Student: The target is a bacterial DUF1573 domain-containing protein. Its sequence is: MMHFKSTPFTGGIKLVVLIAITLVSNSSFAQNEASNENIGSFTFEEEIIDYGTIQQNDNGLRTFKFTNSGYAPIVISKIKTTCGCTVPYYAKKPILPGESSMINIKYATSRVGRFSKAITVISNADISQKRLQIKGNVISNKTVSLNQ

The starting design, a minibinder of 94 residues, is: SEEEEKAKEKVKKFKEEFNKRLGAFRKEARSKPNPSEEELKKMMATLEELMADLDKMGKEIEKFEGLEEDDEDIDKLEIETIKWIVGVYTELLQ

Predicted starting complex, target first:
Amino acid sequence: MMHFKSTPFTGGIKLVVLIAITLVSNSSFAQNEASNENIGSFTFEEEIIDYGTIQQNDNGLRTFKFTNSGYAPIVISKIKTTCGCTVPYYAKKPILPGESSMINIKYATSRVGRFSKAITVISNADISQKRLQIKGNVISNKTVSLNQ
Amino acid sequence: SEEEEKAKEKVKKFKEEFNKRLGAFRKEARSKPNPSEEELKKMMATLEELMADLDKMGKEIEKFEGLEEDDEDIDKLEIETIKWIVGVYTELLQ
Repeated sequence: MMHFKSTPFTGGIKLVVLIAITLVSNSSFAQNEASNENIGSFTFEEEIIDYGTIQQNDNGLRTFKFTNSGYAPIVISKIKTTCGCTVPYYAKKPILPGESSMINIKYATSRVGRFSKAITVISNADISQKRLQIKGNVISNKTVSLNQ
Repeated sequence: SEEEEKAKEKVKKFKEEFNKRLGAFRKEARSKPNPSEEELKKMMATLEELMADLDKMGKEIEKFEGLEEDDEDIDKLEIETIKWIVGVYTELLQ
């Protein structure tokens, strides 16, 4: 890259180098408390998923899609849910800046009635305990038996 | 309850031992400012083992409402540990 030399060693180039050095000097290896400028951030397409009114034993699988809109990788440590939910999938590897990923939630739709369940995503992101929600209403599969 | 008191003693002992393990990890990591790829992979393996132990302890105590503060302490240790994981992973990508 020839533009570094010359002075055009311009002040803009030196400013960029200083910013890069600052980011590198916050190496998470030696100092795990990196600066706030080097932090991941969740941007979810939806933070609340409403199943609406569904039949008993309907498909309970729903997906929270997100992008890491921050400047450092995100690692999801765990996902806390209440009774009646499972988490079939979330990325175990770091989600890089600009990268998109998903969290799958499966609600036990064998349980009749209204539900509202909180889901907490524990991570190293700026909001380290990110709250998501699922809600809906499961109606009974009471079938009138027609013996014809 | 008796089960809850037993769990409280277990998590107290776990936190003491975990802090010793994490402290030893930090001391060794800081002694190697330019770790090799092999050293980084070993560090990642140690960190993953630490995370697995935290996950297990968290699951053992999450059901006890009287251990809410201890559960929060486990969450804090997890966040600390994953900050190290991100650091090691970032070095491996370079």

What is the site like?

Tutor: The target's strands contribute S77, K78, K80, I122, S123 and Q129, and its loops contribute P73, V75, P94, L96, N124 and S128. All the structures and outcomes we discuss are computed predictions, judged at the interface, and none is measured.

Student: The first round is E78M, in the binder's third helix. How would it fare relative to the start?

Tutor: Likely worse, so the start remains the running best. A negative side chain becomes a flexible, nonpolar one, but neither design can be placed reliably on the target, so contacts cannot explain the decline.

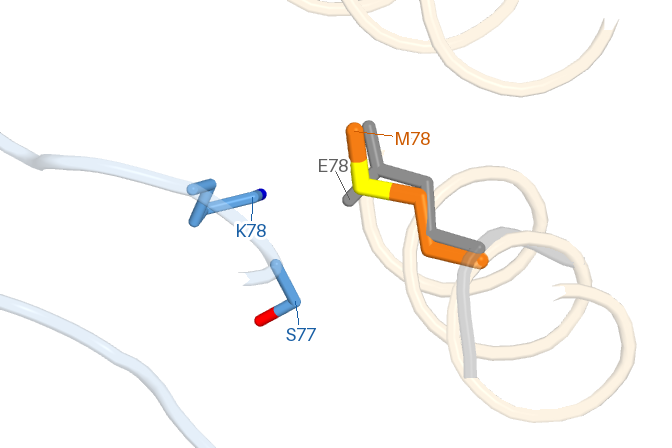
E78M near target S77 and K78, with the old binder laid onto the new pose, the old side chain in gray, the new in orange and target residues in blue. Only one of the repeated predictions is pictured each time, with dashes for its possible hydrogen bonds; the description keeps to bonds found in a majority of the models.

Student: With P33L in a binder loop and D75W in helix 3, does the design hold on as well as the running best?

Tutor: No, it is predicted to hold on less well, and both are dropped. The loop loses a rigid proline and the helix trades an acid for a bulky ring. With no trustworthy pose and neither substitution tried alone, the cause stays open.

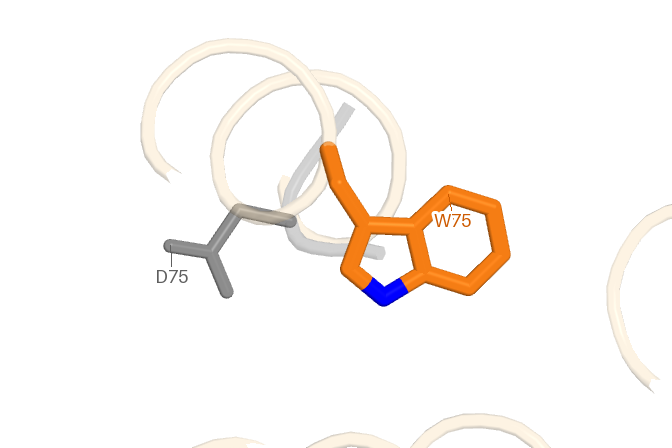
D75W, with the old binder laid onto the new pose and no target residue near enough to draw.

Student: Rate K32I, in the binder's loop, together with E78M: helps, hurts or neutral?

Tutor: The prediction is that it hurts, so we keep the start. Both substitutions replace charge with hydrophobic bulk, but the binder's placement remains too uncertain to say what they touch.

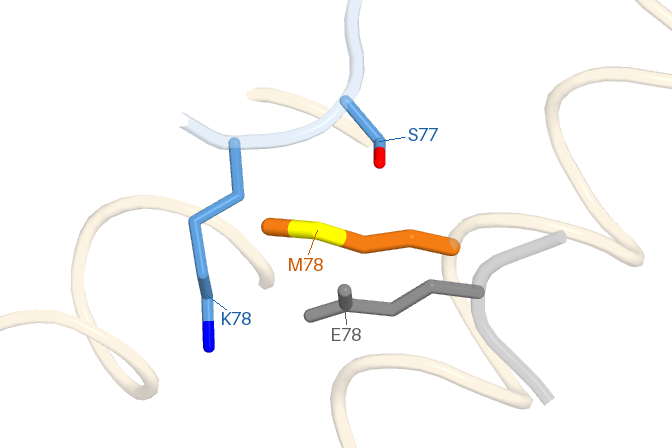
E78M near target S77 and K78.

Student: If we introduce I82M in helix 3, should we expect the binder to improve?

Tutor: No, expect a decline, which leaves the running best unchanged. Methionine is longer and more flexible than branched isoleucine, though still nonpolar. Again there is no dependable interface to interpret.

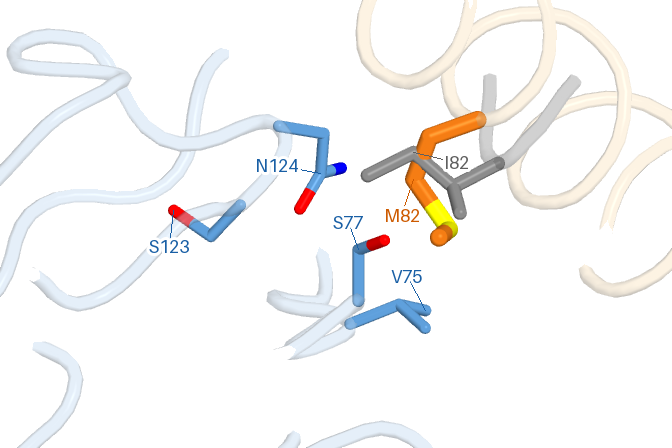
I82M near target V75, S77, S123 and N124.

Student: Is the binder improved by G87E, also in helix 3?

Tutor: It appears not; the prediction is about the same, and the substitution is not kept. Adding an acidic side chain here leaves the docking as unsettled as before.

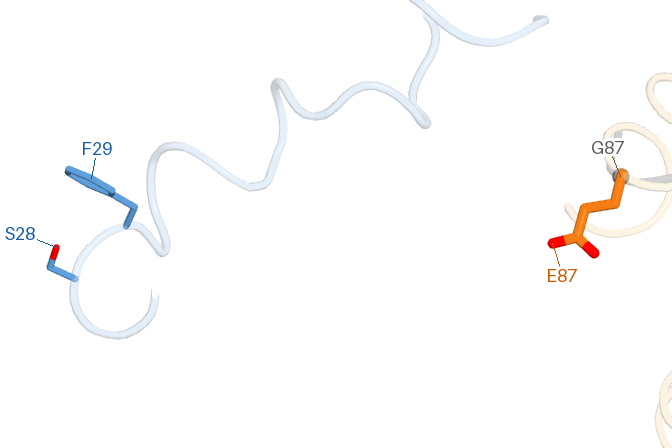
G87E near target S28 and F29.

Student: Were the binder to carry G58S in helix 2 and I82T in helix 3, how would it fare?

Tutor: Likely far better, and this becomes the running best. A credible pose now emerges. Binder S58 hydrogen-bonds to target K78, while binder T82 rests against target V75 and N124.

Serine adds a hydroxyl where glycine has no side chain. Threonine keeps isoleucine's branching but is smaller and partly polar, which may suit a spot shared by a nonpolar valine and a polar asparagine. That would fit the poor showing of the longer methionine, but these substitutions arrive together, so neither can take the credit alone.

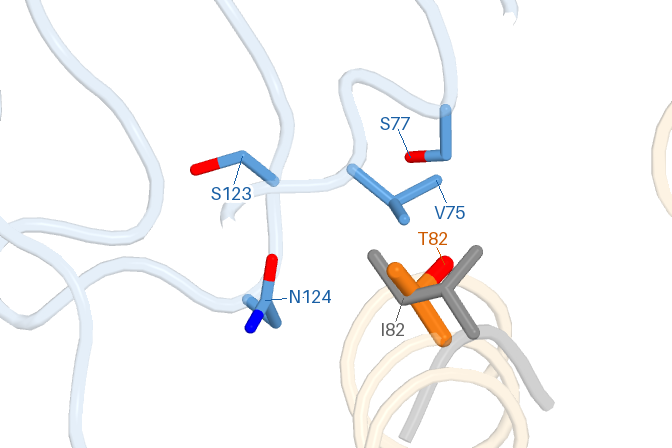
I82T near target V75, S77, S123 and N124.

Student: With G87A added in helix 3, does the binder still hold onto the target as well?

Tutor: Yes, and it is predicted to do better, so A87 is carried forward. The pose shifts, yet neither glycine nor alanine here keeps a consistent contact with the target. Alanine favors helices more than glycine does and may steady this one without the charge that glutamate brings. That is only an inference, and G87E was tried in an earlier design.

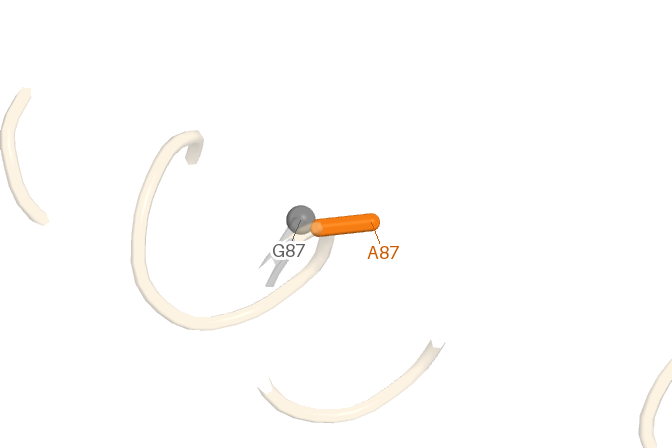
G87A, with no target residue near enough to draw.

Student: How do you rate I74Q with E78T, both in helix 3?

Tutor: They hurt badly in the prediction, and neither is kept. In the running best, binder I74 grazes target K78, while binder E78 lies against that lysine and forms a salt bridge with it. The variant has no reliable placement. Threonine lacks glutamate's charge and reach, and glutamine is more polar than isoleucine, so either or both could be responsible.

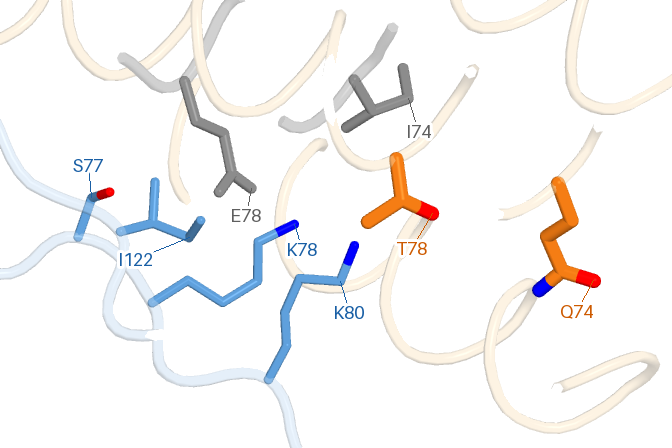
E78T and I74Q near target S77, K78, K80 and I122, with the variant laid onto the earlier design's pose.

Student: Should we expect an improvement from E72T and Y89S in the same helix?

Tutor: No, expect a steep decline; the running best stands. Binder E72 has no lasting contact, whereas Y89 lies against target P73 and P94. After the substitutions, the pose becomes uncertain. Aromatic rings pair well with prolines, so losing the ring is the likelier cause, though this round does not isolate it.

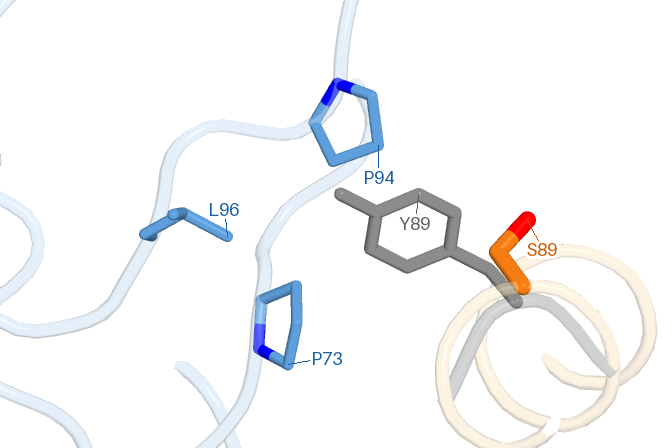
Y89S near target P73, P94 and L96, with the variant laid onto the earlier design's pose.

Student: Is the present running best improved by E78M?

Tutor: It appears so in the prediction, and M78 is adopted. Methionine gives up the salt bridge to target K78 but still lies against it, plausibly along the lysine's nonpolar stem. Meanwhile, binder D71 gains a salt bridge to K78, so the charge has a new partner.

The same substitution fares worse in the starting design. Its value evidently depends on the rest of the binder, perhaps because it needs an established pose to pay off.

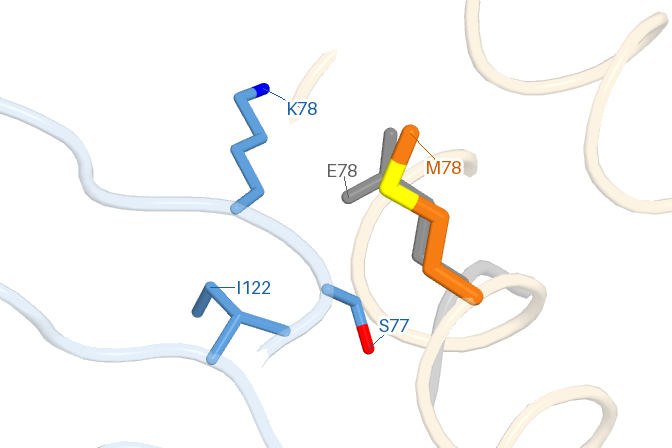
E78M near target S77, K78 and I122.

Student: How would the binder fare with Y89R, toward the end of helix 3?

Tutor: Likely far worse, so tyrosine stays. Its ring sits against target P73 and P94, and with arginine the binder no longer docks convincingly. A flexible, charged side chain probably makes a poor partner for those prolines, however long its reach.

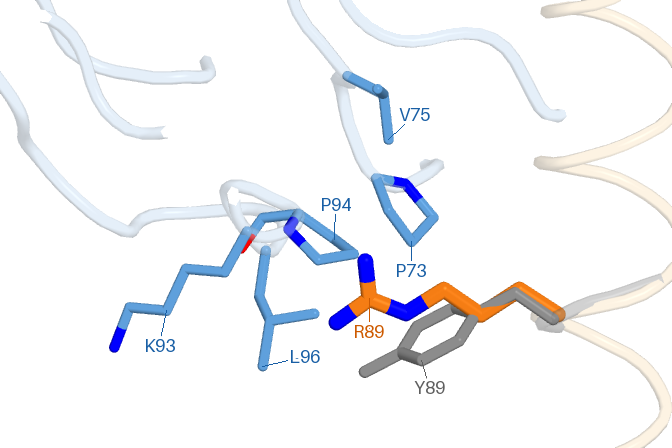
Y89R near target P73, V75, K93, P94 and L96, with the variant laid onto the earlier design's pose.

Student: Does a variant with K83N in helix 3 hold on as well as before?

Tutor: No, its predicted hold is far weaker, and it is set aside. Binder K83 leans on target N124, which the shorter asparagine only brushes. The pose shifts, and packing is also lost between binder D75 and target K80, binder I79 and target S128, and binder V86 and target N124. Lysine's length may help seat the whole helix.

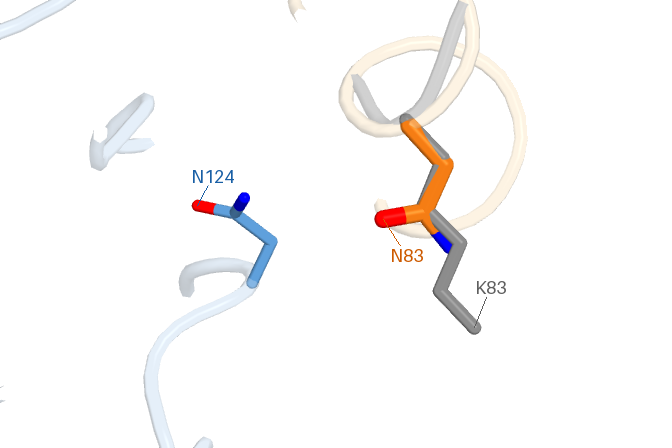
K83N near target N124, with the old binder laid onto the new pose.

Student: Rate I79E, in helix 3: helps, hurts or neutral?

Tutor: It is predicted to hurt greatly, so we keep isoleucine. Binder I79 nestles against target I122 and S128, whereas glutamate finds no stable partner, probably because its charge suits that partly hydrophobic patch poorly.

In the shifted pose, binder Y89 and L93 gain contact with target L96. However, binder D75 loses its packing and salt bridge with target K80, and binder T82 loses its hydrogen bond to target S77. New contacts need not mean a better interface.

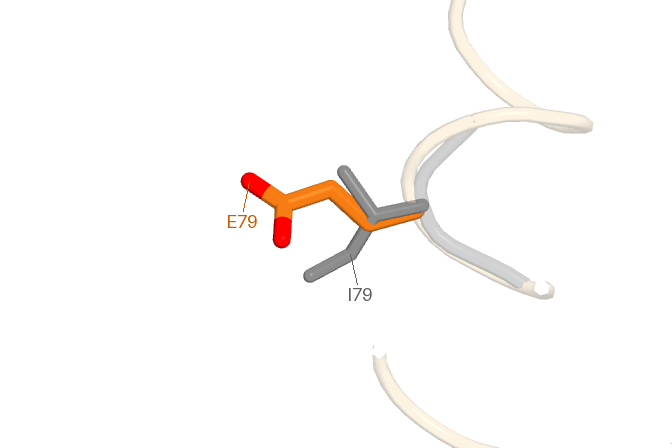
I79E, with the old binder laid onto the new pose and no target residue near enough to draw.

Student: If we introduce Y89F, should we expect the binder to improve?

Tutor: No, expect no meaningful change, and Y89 remains. Phenylalanine preserves the contacts with target P73 and P94 and also meets L96. Set beside the serine and arginine variants, this suggests that the aromatic ring matters and the hydroxyl is dispensable.

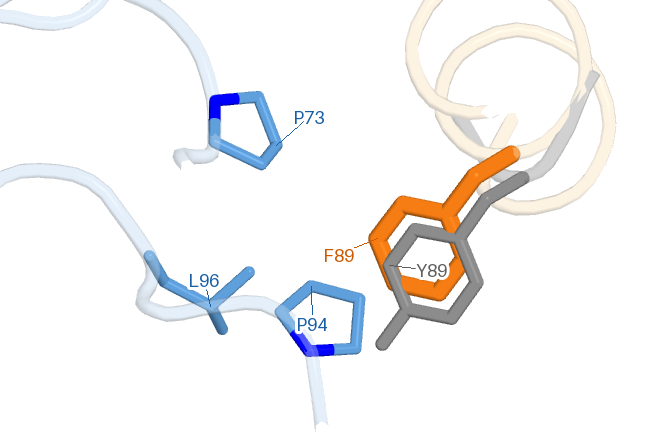
Y89F near target P73, P94 and L96.

Student: Is the binder improved by V86F, in helix 3?

Tutor: It appears not; predicted binding worsens sharply, and valine stays. Binder V86 fits among target P73, V75 and N124, while the variant cannot be placed with confidence. The ring is probably too large for that space.

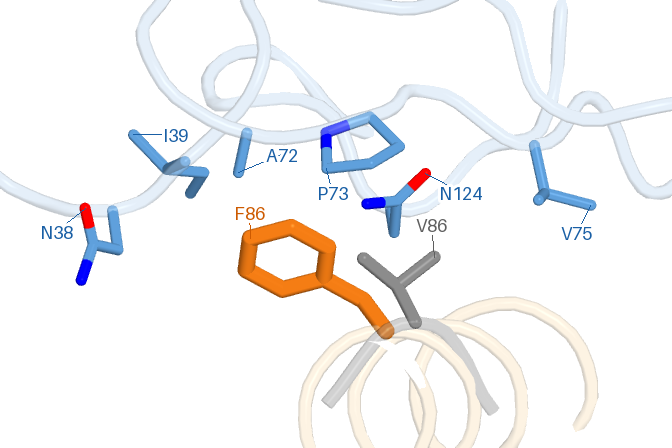
V86F near target N38, I39, A72, P73, V75 and N124, with the variant laid onto the earlier design's pose.

Student: Which design is best overall?

Tutor: The one carrying G58S, E78M, I82T and G87A, predicted to be far better than the start, with a confidently modelled interface: SEEEEKAKEKVKKFKEEFNKRLGAFRKEARSKPNPSEEELKKMMATLEELMADLDKMSKEIEKFEGLEEDDEDIDKLMIETTKWIVAVYTELLQ

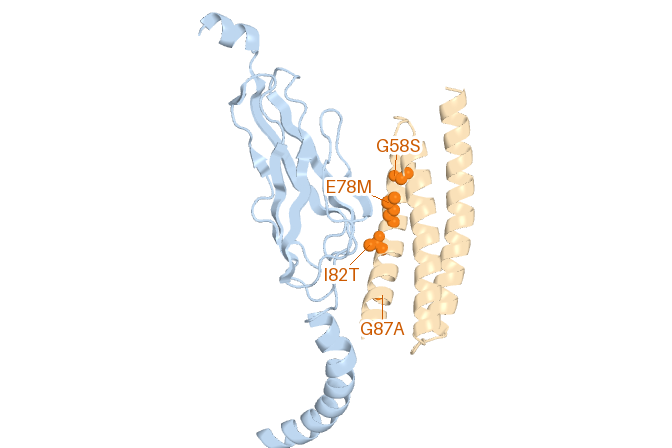
The whole final complex, with the target pale blue, the binder pale orange and side chains that differ from the start as orange spheres.

Student: So what does this target want from a binder?

Tutor: The predictions favor an interface carried mainly by helix 3. Binder acids D71 and D75 pair with target K78 and K80, while K78 also receives nonpolar packing from binder M78 and a hydrogen bond from S58 in helix 2.

Further along, they favor hydrophobic I79 against target I122 and S128, and small, partly polar T82 against V75 and N124, hydrogen-bonded to S77. The binder's long K83 reaches target N124, compact V86 fits by P73 and V75, and an aromatic ring at 89 covers P73 and P94. Alanine is preferred to glycine at 87, despite having no steady contact.

They argue against an acid at binder position 79, shortening 83 to asparagine, a bulky ring at 86, or losing the ring at 89.